Scientist: The target is a winged helix-turn-helix domain-containing protein from Acidithiobacillus.

Target sequence: MQDTNRILNCLRGGPMTTIEMACTLHLTMNRIQSILNELVTQRSIYARRWVTDASDNQIPLWELEDADSIA

Starting minibinder: SLLEEFYEAAKEAKSIRDALAKLFEIGKREESNRERFRIAARMLARVVLYSSGVPIKELIKIVKEVVEELKREGGDPLMIEFLETAVEVLEAEN

The predicted pose of the binder on its target:
Amino acid sequence: MQDTNRILNCLRGGPMTTIEMACTLHLTMNRIQSILNELVTQRSIYARRWVTDASDNQIPLWELEDADSIA
Amino acid sequence: SLLEEFYEAAKEAKSIRDALAKLFEIGKREESNRERFRIAARMLARVVLYSSGVPIKELIKIVKEVVEELKREGGDPLMIEFLETAVEVLEAEN
């Protein structure tokens, strides 16, 4: 899917939050979150780090699963 | 990161209008890079939406009012562009 590839390409540049991807790709939060949920289910992405928002909530930083670990 | 700066400024803001001004000042640093400037404006929209607890339709009204005030008073055209971009995002998320 074209939007899925755009998201994966964003993440090749480094970890990103959902908001950052939505802003960069000009997609709605709902559209991005729907695709991210699918990618998590497929184990293509994961979150190991978080950003703290203005209300002290933890926002996941999404990363590609093992893109550099496959030999 | 820009997002972390936006969150810190939003946390310090005293009102929606104060948040718009504070976040614009951060985003203004990108004025020479049109793509980055528009990304920052989109980020302002989402940060304010999800940090404020204000219903999205009311937030759209507030930002549009600020834009119209700036236009009437001959305000900074860069701020007008920034906030109009934010309105576009809010309307798409609505």
């Amino acid at each position: 899917m074209q939007d899925t590839n755009r998201i994966l390409n964003c993440l090749r540049g480094g970890p990103m939050t959902t908001i950052e991807m939505a802003c960069t790709l000009h997609l709605t939060m709902n559209r991005i979150q729907s695709i991210l949920n699918e990618l998590v289910t497929q184990r293509s992405i994961y979150a190991r780090r978080w950003v703290t928002d203005a209300s002290d909530n933890q926002i996941p930083l999404w990363e590609l699963e093992d893109a550099d670990s496959i030999a | 990161s820009l997002l972390e700066e936006f969150y810190e400024a939003a946390k310090e803001a005293k009102s929606i209008r104060d948040a718009l001004a504070k976040l614009f000042e951060i985003g203004k640093r990108e004025e020479s890079n049109r793509e980055r400037f528009r990304i920052a404006a989109r980020m302002l929209a989402r940060v304010v939406l999800y940090s404020s607890g204000v219903p999205i339709k009311e937030l759209i009204k507030i930002v549009k009012e600020v834009v119209e005030e700036l236009k009437r008073e001959g305000g900074d055209p860069l701020m007008i562009e920034f906030l109009e971009t934010a309105v576009e995002v809010l309307e798409a998320e609505n």

Colleague: All structures here are computed rather than measured, as is every verdict on whether a swap strengthens, weakens or maintains binding.

Scientist: What does K11M do in the binder's first helix?

Colleague: Predicted affinity decreases sharply against the reference, meaning the best design so far, here the starting one. Lys11 rests against the target's Ala54 and forms a salt bridge with its Asp56. Methionine is long but uncharged, so it cannot make that bridge, and the variant has no reliable placement on the target.

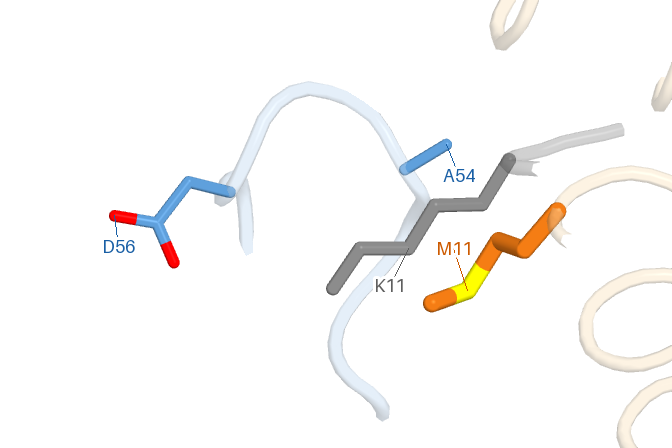
K11M near target Ala54 and Asp56, with the old side chain gray, the new one orange and target residues blue. Only one of the repeated predictions is pictured each time, with dashes for its possible hydrogen bonds; the discussion ignores those that don't recur across predictions.

Scientist: And a polar residue there, K11N?

Colleague: It also underperforms badly in silico. Asn11 keeps the contact with target Ala54 but loses the bridge to Asp56, suggesting that polarity cannot stand in for lysine's charge and reach.

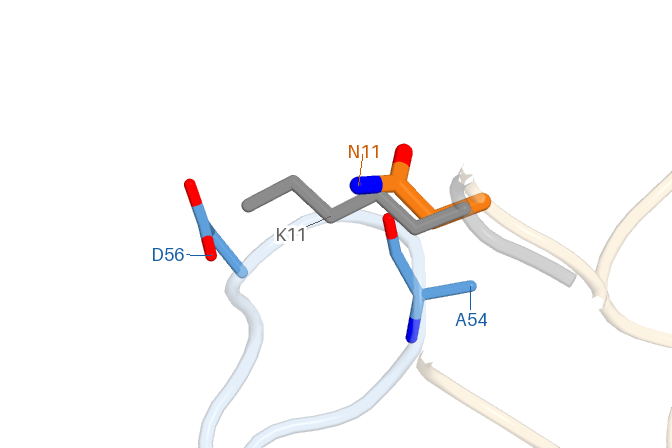
K11N beside target Ala54 and Asp56.

Scientist: How does R42P fare in the third helix?

Colleague: It brings a large decrease in predicted affinity. Binder Arg42 lies against target Cys23 and His26 and hydrogen-bonds to the Cys23 backbone. With proline, no dependable binding arrangement emerges. Proline cannot donate that bond and may also distort the helix.

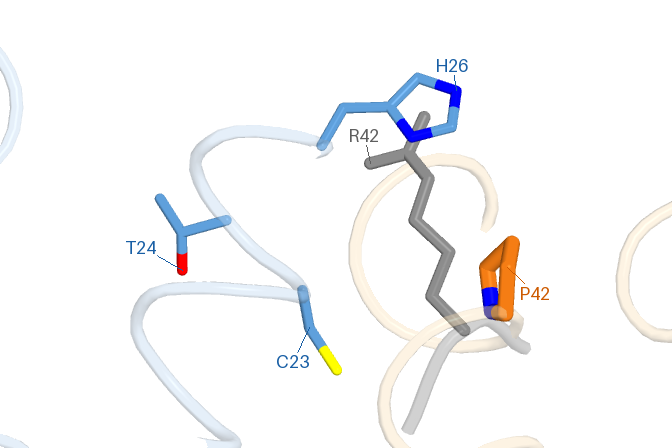
R42P overlaid on the earlier design's pose, with target Cys23, Thr24 and His26.

Scientist: What about R42K?

Colleague: That underperforms in silico by a wide margin. Lys42 still meets target Cys23 and His26, but its hydrogen bond goes to His26 instead of the Cys23 backbone. Positive charge alone seems insufficient; arginine's longer, flat-tipped side chain may be what reaches the backbone.

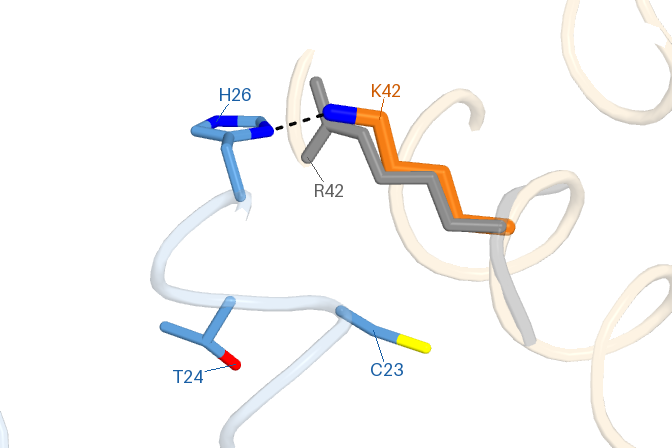
R42K with target Cys23, Thr24 and His26.

Scientist: What happens with V54K, in a binder loop?

Colleague: Predicted affinity increases, and this variant becomes the reference. Neither valine nor lysine makes a lasting contact with the target, so the contacts don't explain the gain. Lysine might suit the loop's surroundings better, but that is conjecture.

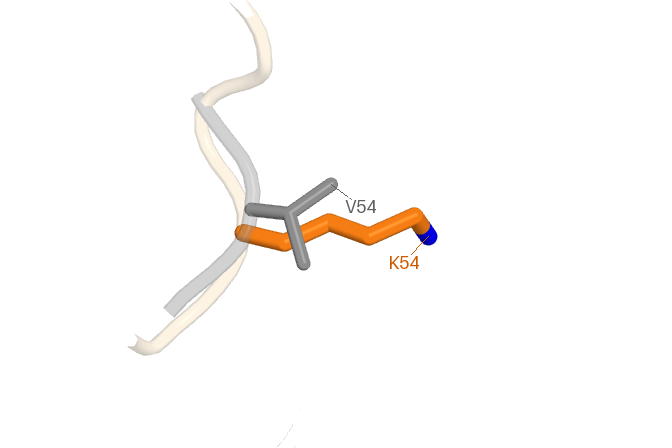
V54K, with no target residue near enough to draw.

Scientist: With Lys54 carried forward, what does K11E do?

Colleague: The variant falls far below the reference in silico. Glu11 only grazes target Ala54, and the salt bridge is gone. Its negative charge may also repel Asp56. Methionine, asparagine and glutamate all lack lysine's positive charge, which is the likeliest common cause.

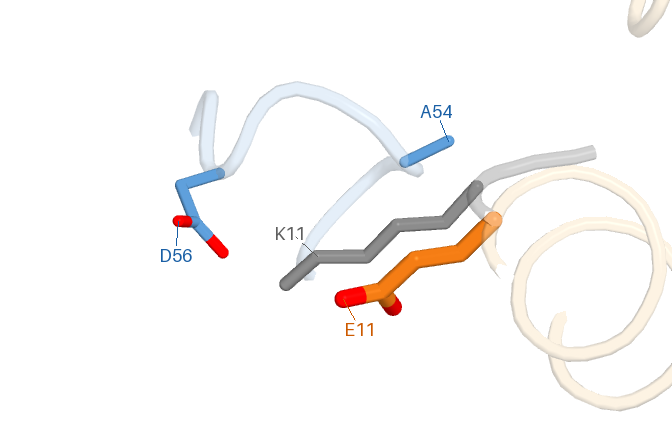
K11E near target Ala54 and Asp56.

Scientist: And F24Y, in the second helix?

Colleague: Predicted affinity is essentially unchanged, so the reference keeps Phe24. Neither ring engages the target consistently, and the added hydroxyl gains no partner there.

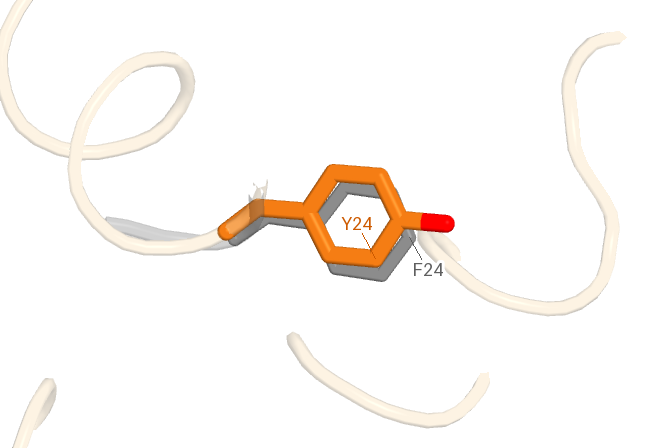
F24Y, with no target residue within drawing range.

Scientist: How about E30Y, along the same helix?

Colleague: It performs about level with the reference in silico and is not kept. Trading an acid for an aromatic ring is a big chemical change, but neither has a stable contact with the target, which probably explains the tolerance.

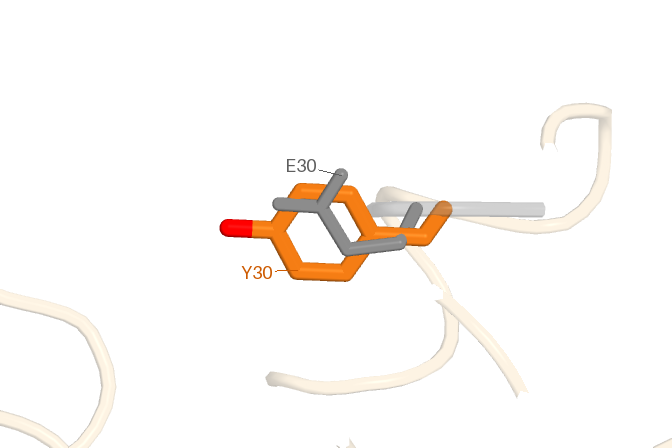
E30Y, with no target residue close enough to show.

Scientist: What comes of E93H, in the fifth helix?

Colleague: A steep decrease in predicted affinity. Binder Glu93 sits against target Thr28 and Met29 and hydrogen-bonds to the Met29 backbone. Met29 lies at the start of a helix, where exposed backbone NH groups often welcome a carboxylate. Histidine lacks that negative charge, and the variant cannot be placed with confidence.

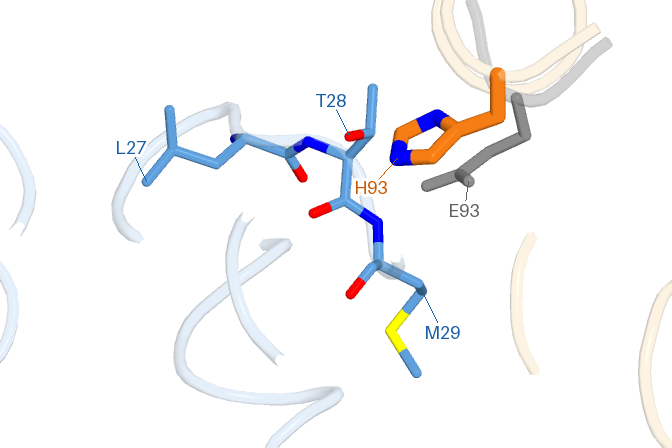
E93H superimposed on the earlier design's pose, with target Leu27, Thr28 and Met29.

Scientist: Back in the third helix, what about I39R?

Colleague: It underperforms heavily in silico. Binder Ile39 fits against Cys23 and Thr24 on a target helix, whereas the arginine variant finds no convincing fit. A long, charged side chain is probably ill suited to a spot filled by a compact, hydrophobic one.

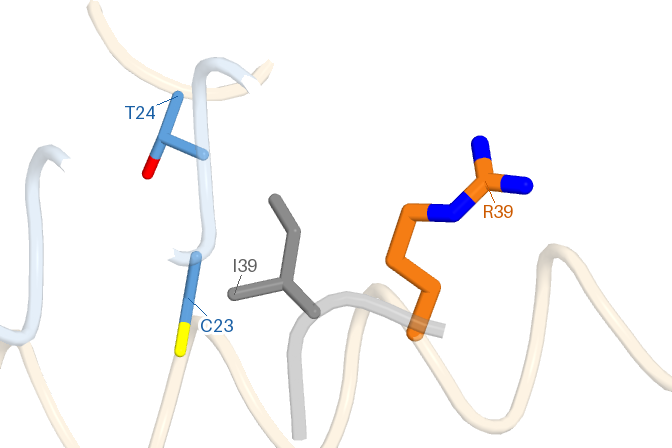
I39R with target Cys23 and Thr24.

Scientist: How does E93Q compare with the reference?

Colleague: Predicted affinity decreases greatly. Gln93 loses glutamate's hold on target Thr28 and Met29, and binder Arg46 loses its contact with Met29 too. Glutamine has nearly the same shape and can still accept hydrogen bonds, so this points to the charge as important.

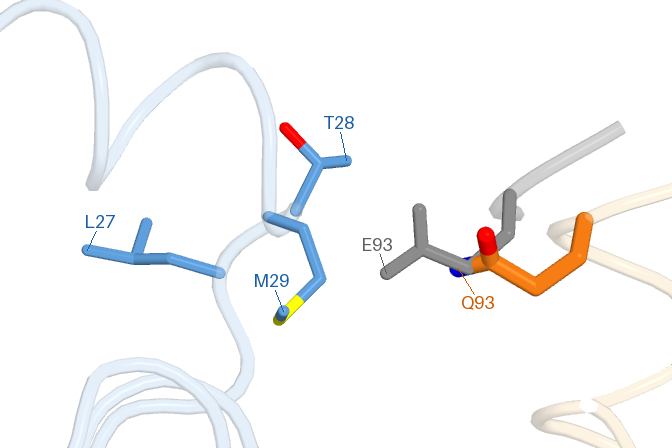
E93Q near target Leu27, Thr28 and Met29.

Scientist: And S51F, in the third helix?

Colleague: In silico, it underperforms by a long way. Binder Ser51 only brushes target Ala54, and phenylalanine makes fuller contact with it. However, binder Glu93 no longer lies against target Met29. The bulky ring may nudge the binder, gaining a local contact at the cost of a more valuable one.

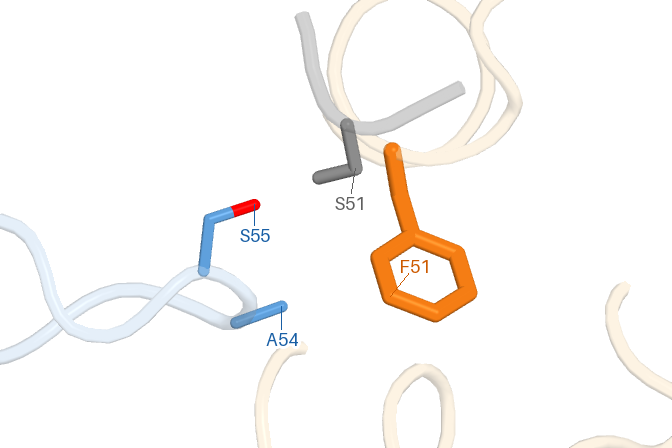
S51F with target Ala54 and Ser55.

Scientist: What does Y7T do in the first helix?

Colleague: The decrease in predicted affinity is large. Binder Tyr7 spans target Val51, Asp53 and Ala54, along a strand and the adjoining loop. Threonine retains Asp53 and Ala54 but loses Val51, so the ring's reach and broad surface appear to matter.

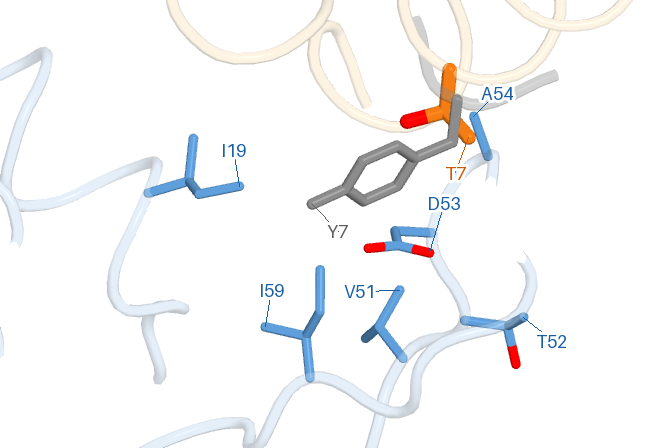
Y7T among target Ile19, Val51, Thr52, Asp53, Ala54 and Ile59.

Scientist: What about R42K again, now with Lys54 present?

Colleague: It underperforms in silico, though less severely than in the earlier round. The hydrogen bond again moves from the target's Cys23 backbone to His26, and this time binder Met43 also loses touch with Cys23. Both rounds favor arginine.

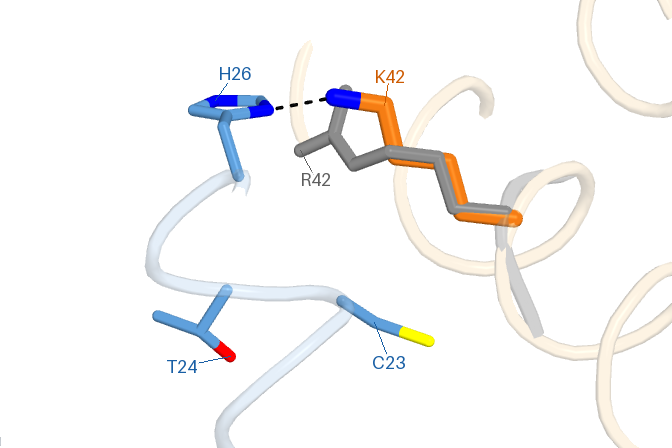
R42K beside target Cys23, Thr24 and His26.

Scientist: How does E93V turn out?

Colleague: Predicted affinity decreases drastically, and the complex has no trustworthy pose. Valine is short and nonpolar, with no side-chain group to replace glutamate's hydrogen bond to the target's Met29 backbone.

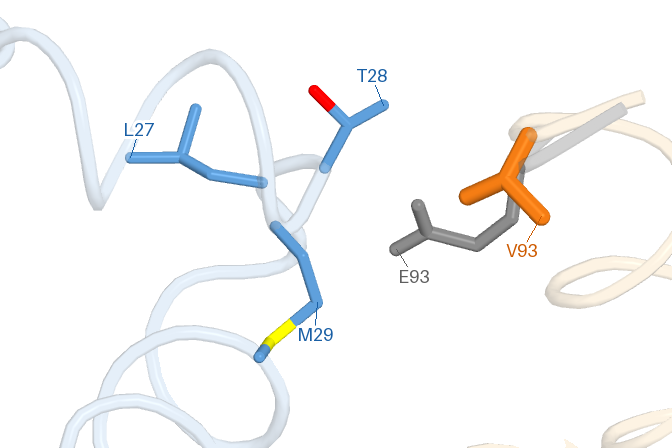
E93V laid over the earlier design's pose, with target Leu27, Thr28 and Met29.

Scientist: And R46F, in the third helix?

Colleague: It outperforms the reference in silico and takes its place. Binder Arg46 contacts target Ile19, Ala22 and Met29 and hydrogen-bonds to the Leu27 backbone. Phe46 gives up that bond, keeps the other contacts and adds Cys23. These side chains form a largely nonpolar patch, so an aromatic ring probably fills it better than a charged group, enough to outweigh the lost bond.

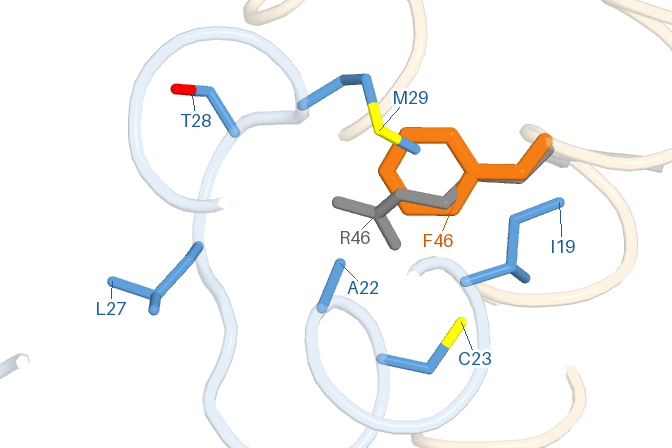
R46F amid target Ile19, Ala22, Cys23, Leu27, Thr28 and Met29.

Scientist: With Lys54 and Phe46 in place, what does T85I do?

Colleague: Predicted affinity stays about the same, and the reference retains Thr85. This position in the fifth helix has no persistent target contact with either residue, so the extra hydrophobicity seems to add nothing to the interface.

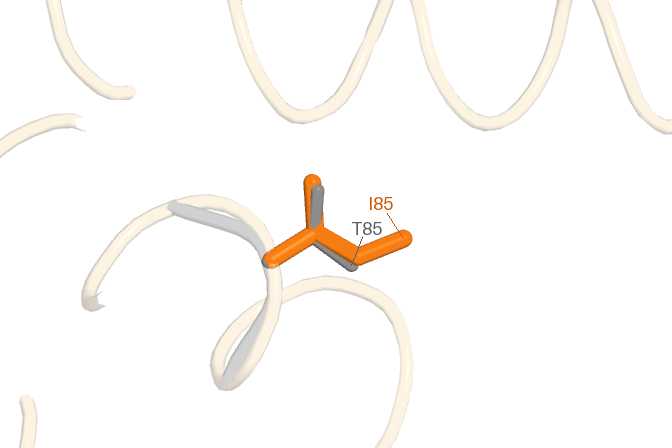
T85I, with no target residue near enough to appear.

Scientist: And E93K?

Colleague: It underperforms severely in silico. Lys93 fails to keep glutamate's contacts with target Thr28 and Met29, the binder shifts, and its Tyr50 comes away from Met29. Reversing the charge fits the pattern of histidine, glutamine and valine: none supplies a carboxylate.

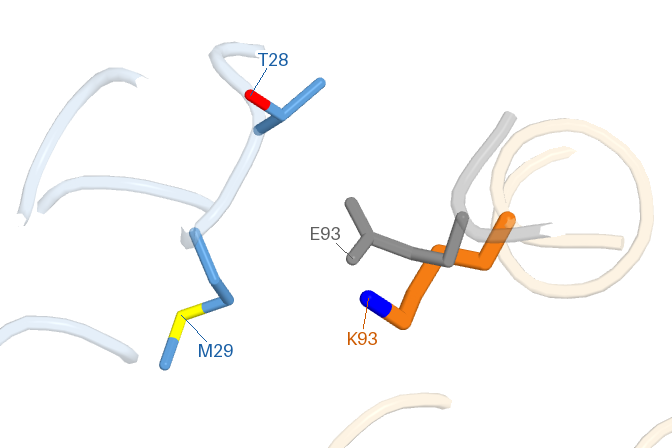
E93K near target Thr28 and Met29.

Scientist: Which design comes out best overall?

Colleague: The one carrying V54K and R46F. It far outperforms the starting design in silico, with a confidently predicted interface.

Final sequence: SLLEEFYEAAKEAKSIRDALAKLFEIGKREESNRERFRIAARMLAFVVLYSSGKPIKELIKIVKEVVEELKREGGDPLMIEFLETAVEVLEAEN

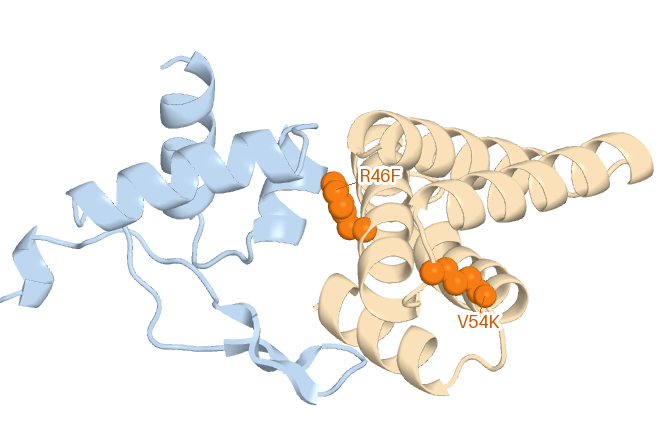
The whole final complex, with the target pale blue, the binder pale orange and side chains that differ from the start as orange spheres.

Scientist: So what does this target want from a binder?

Colleague: The predictions favor a hydrophobic center with specific polar anchors around it. The center takes an aromatic ring at binder position 46, against target Ile19, Ala22, Cys23 and Met29, and a compact nonpolar residue at 39, against Cys23 and Thr24. Tyrosine's large ring suits position 7, reaching across target Val51, Asp53 and Ala54.

The favored anchors are binder Lys11 for the salt bridge to target Asp56, Arg42 for the Cys23 backbone and Glu93 for the Met29 backbone. Binder Leu3, Glu4, Met43 and Tyr50 also touch the target, but no round tests them. Away from the interface, lysine is preferred to valine at binder position 54 for unclear reasons, while the swaps at 24, 30 and 85 make little difference.

The predictions argue against removing or reversing the charges at 11 and 93, putting proline or even lysine at 42, placing arginine at 39, shrinking Tyr7, or adding a bulky ring at 51.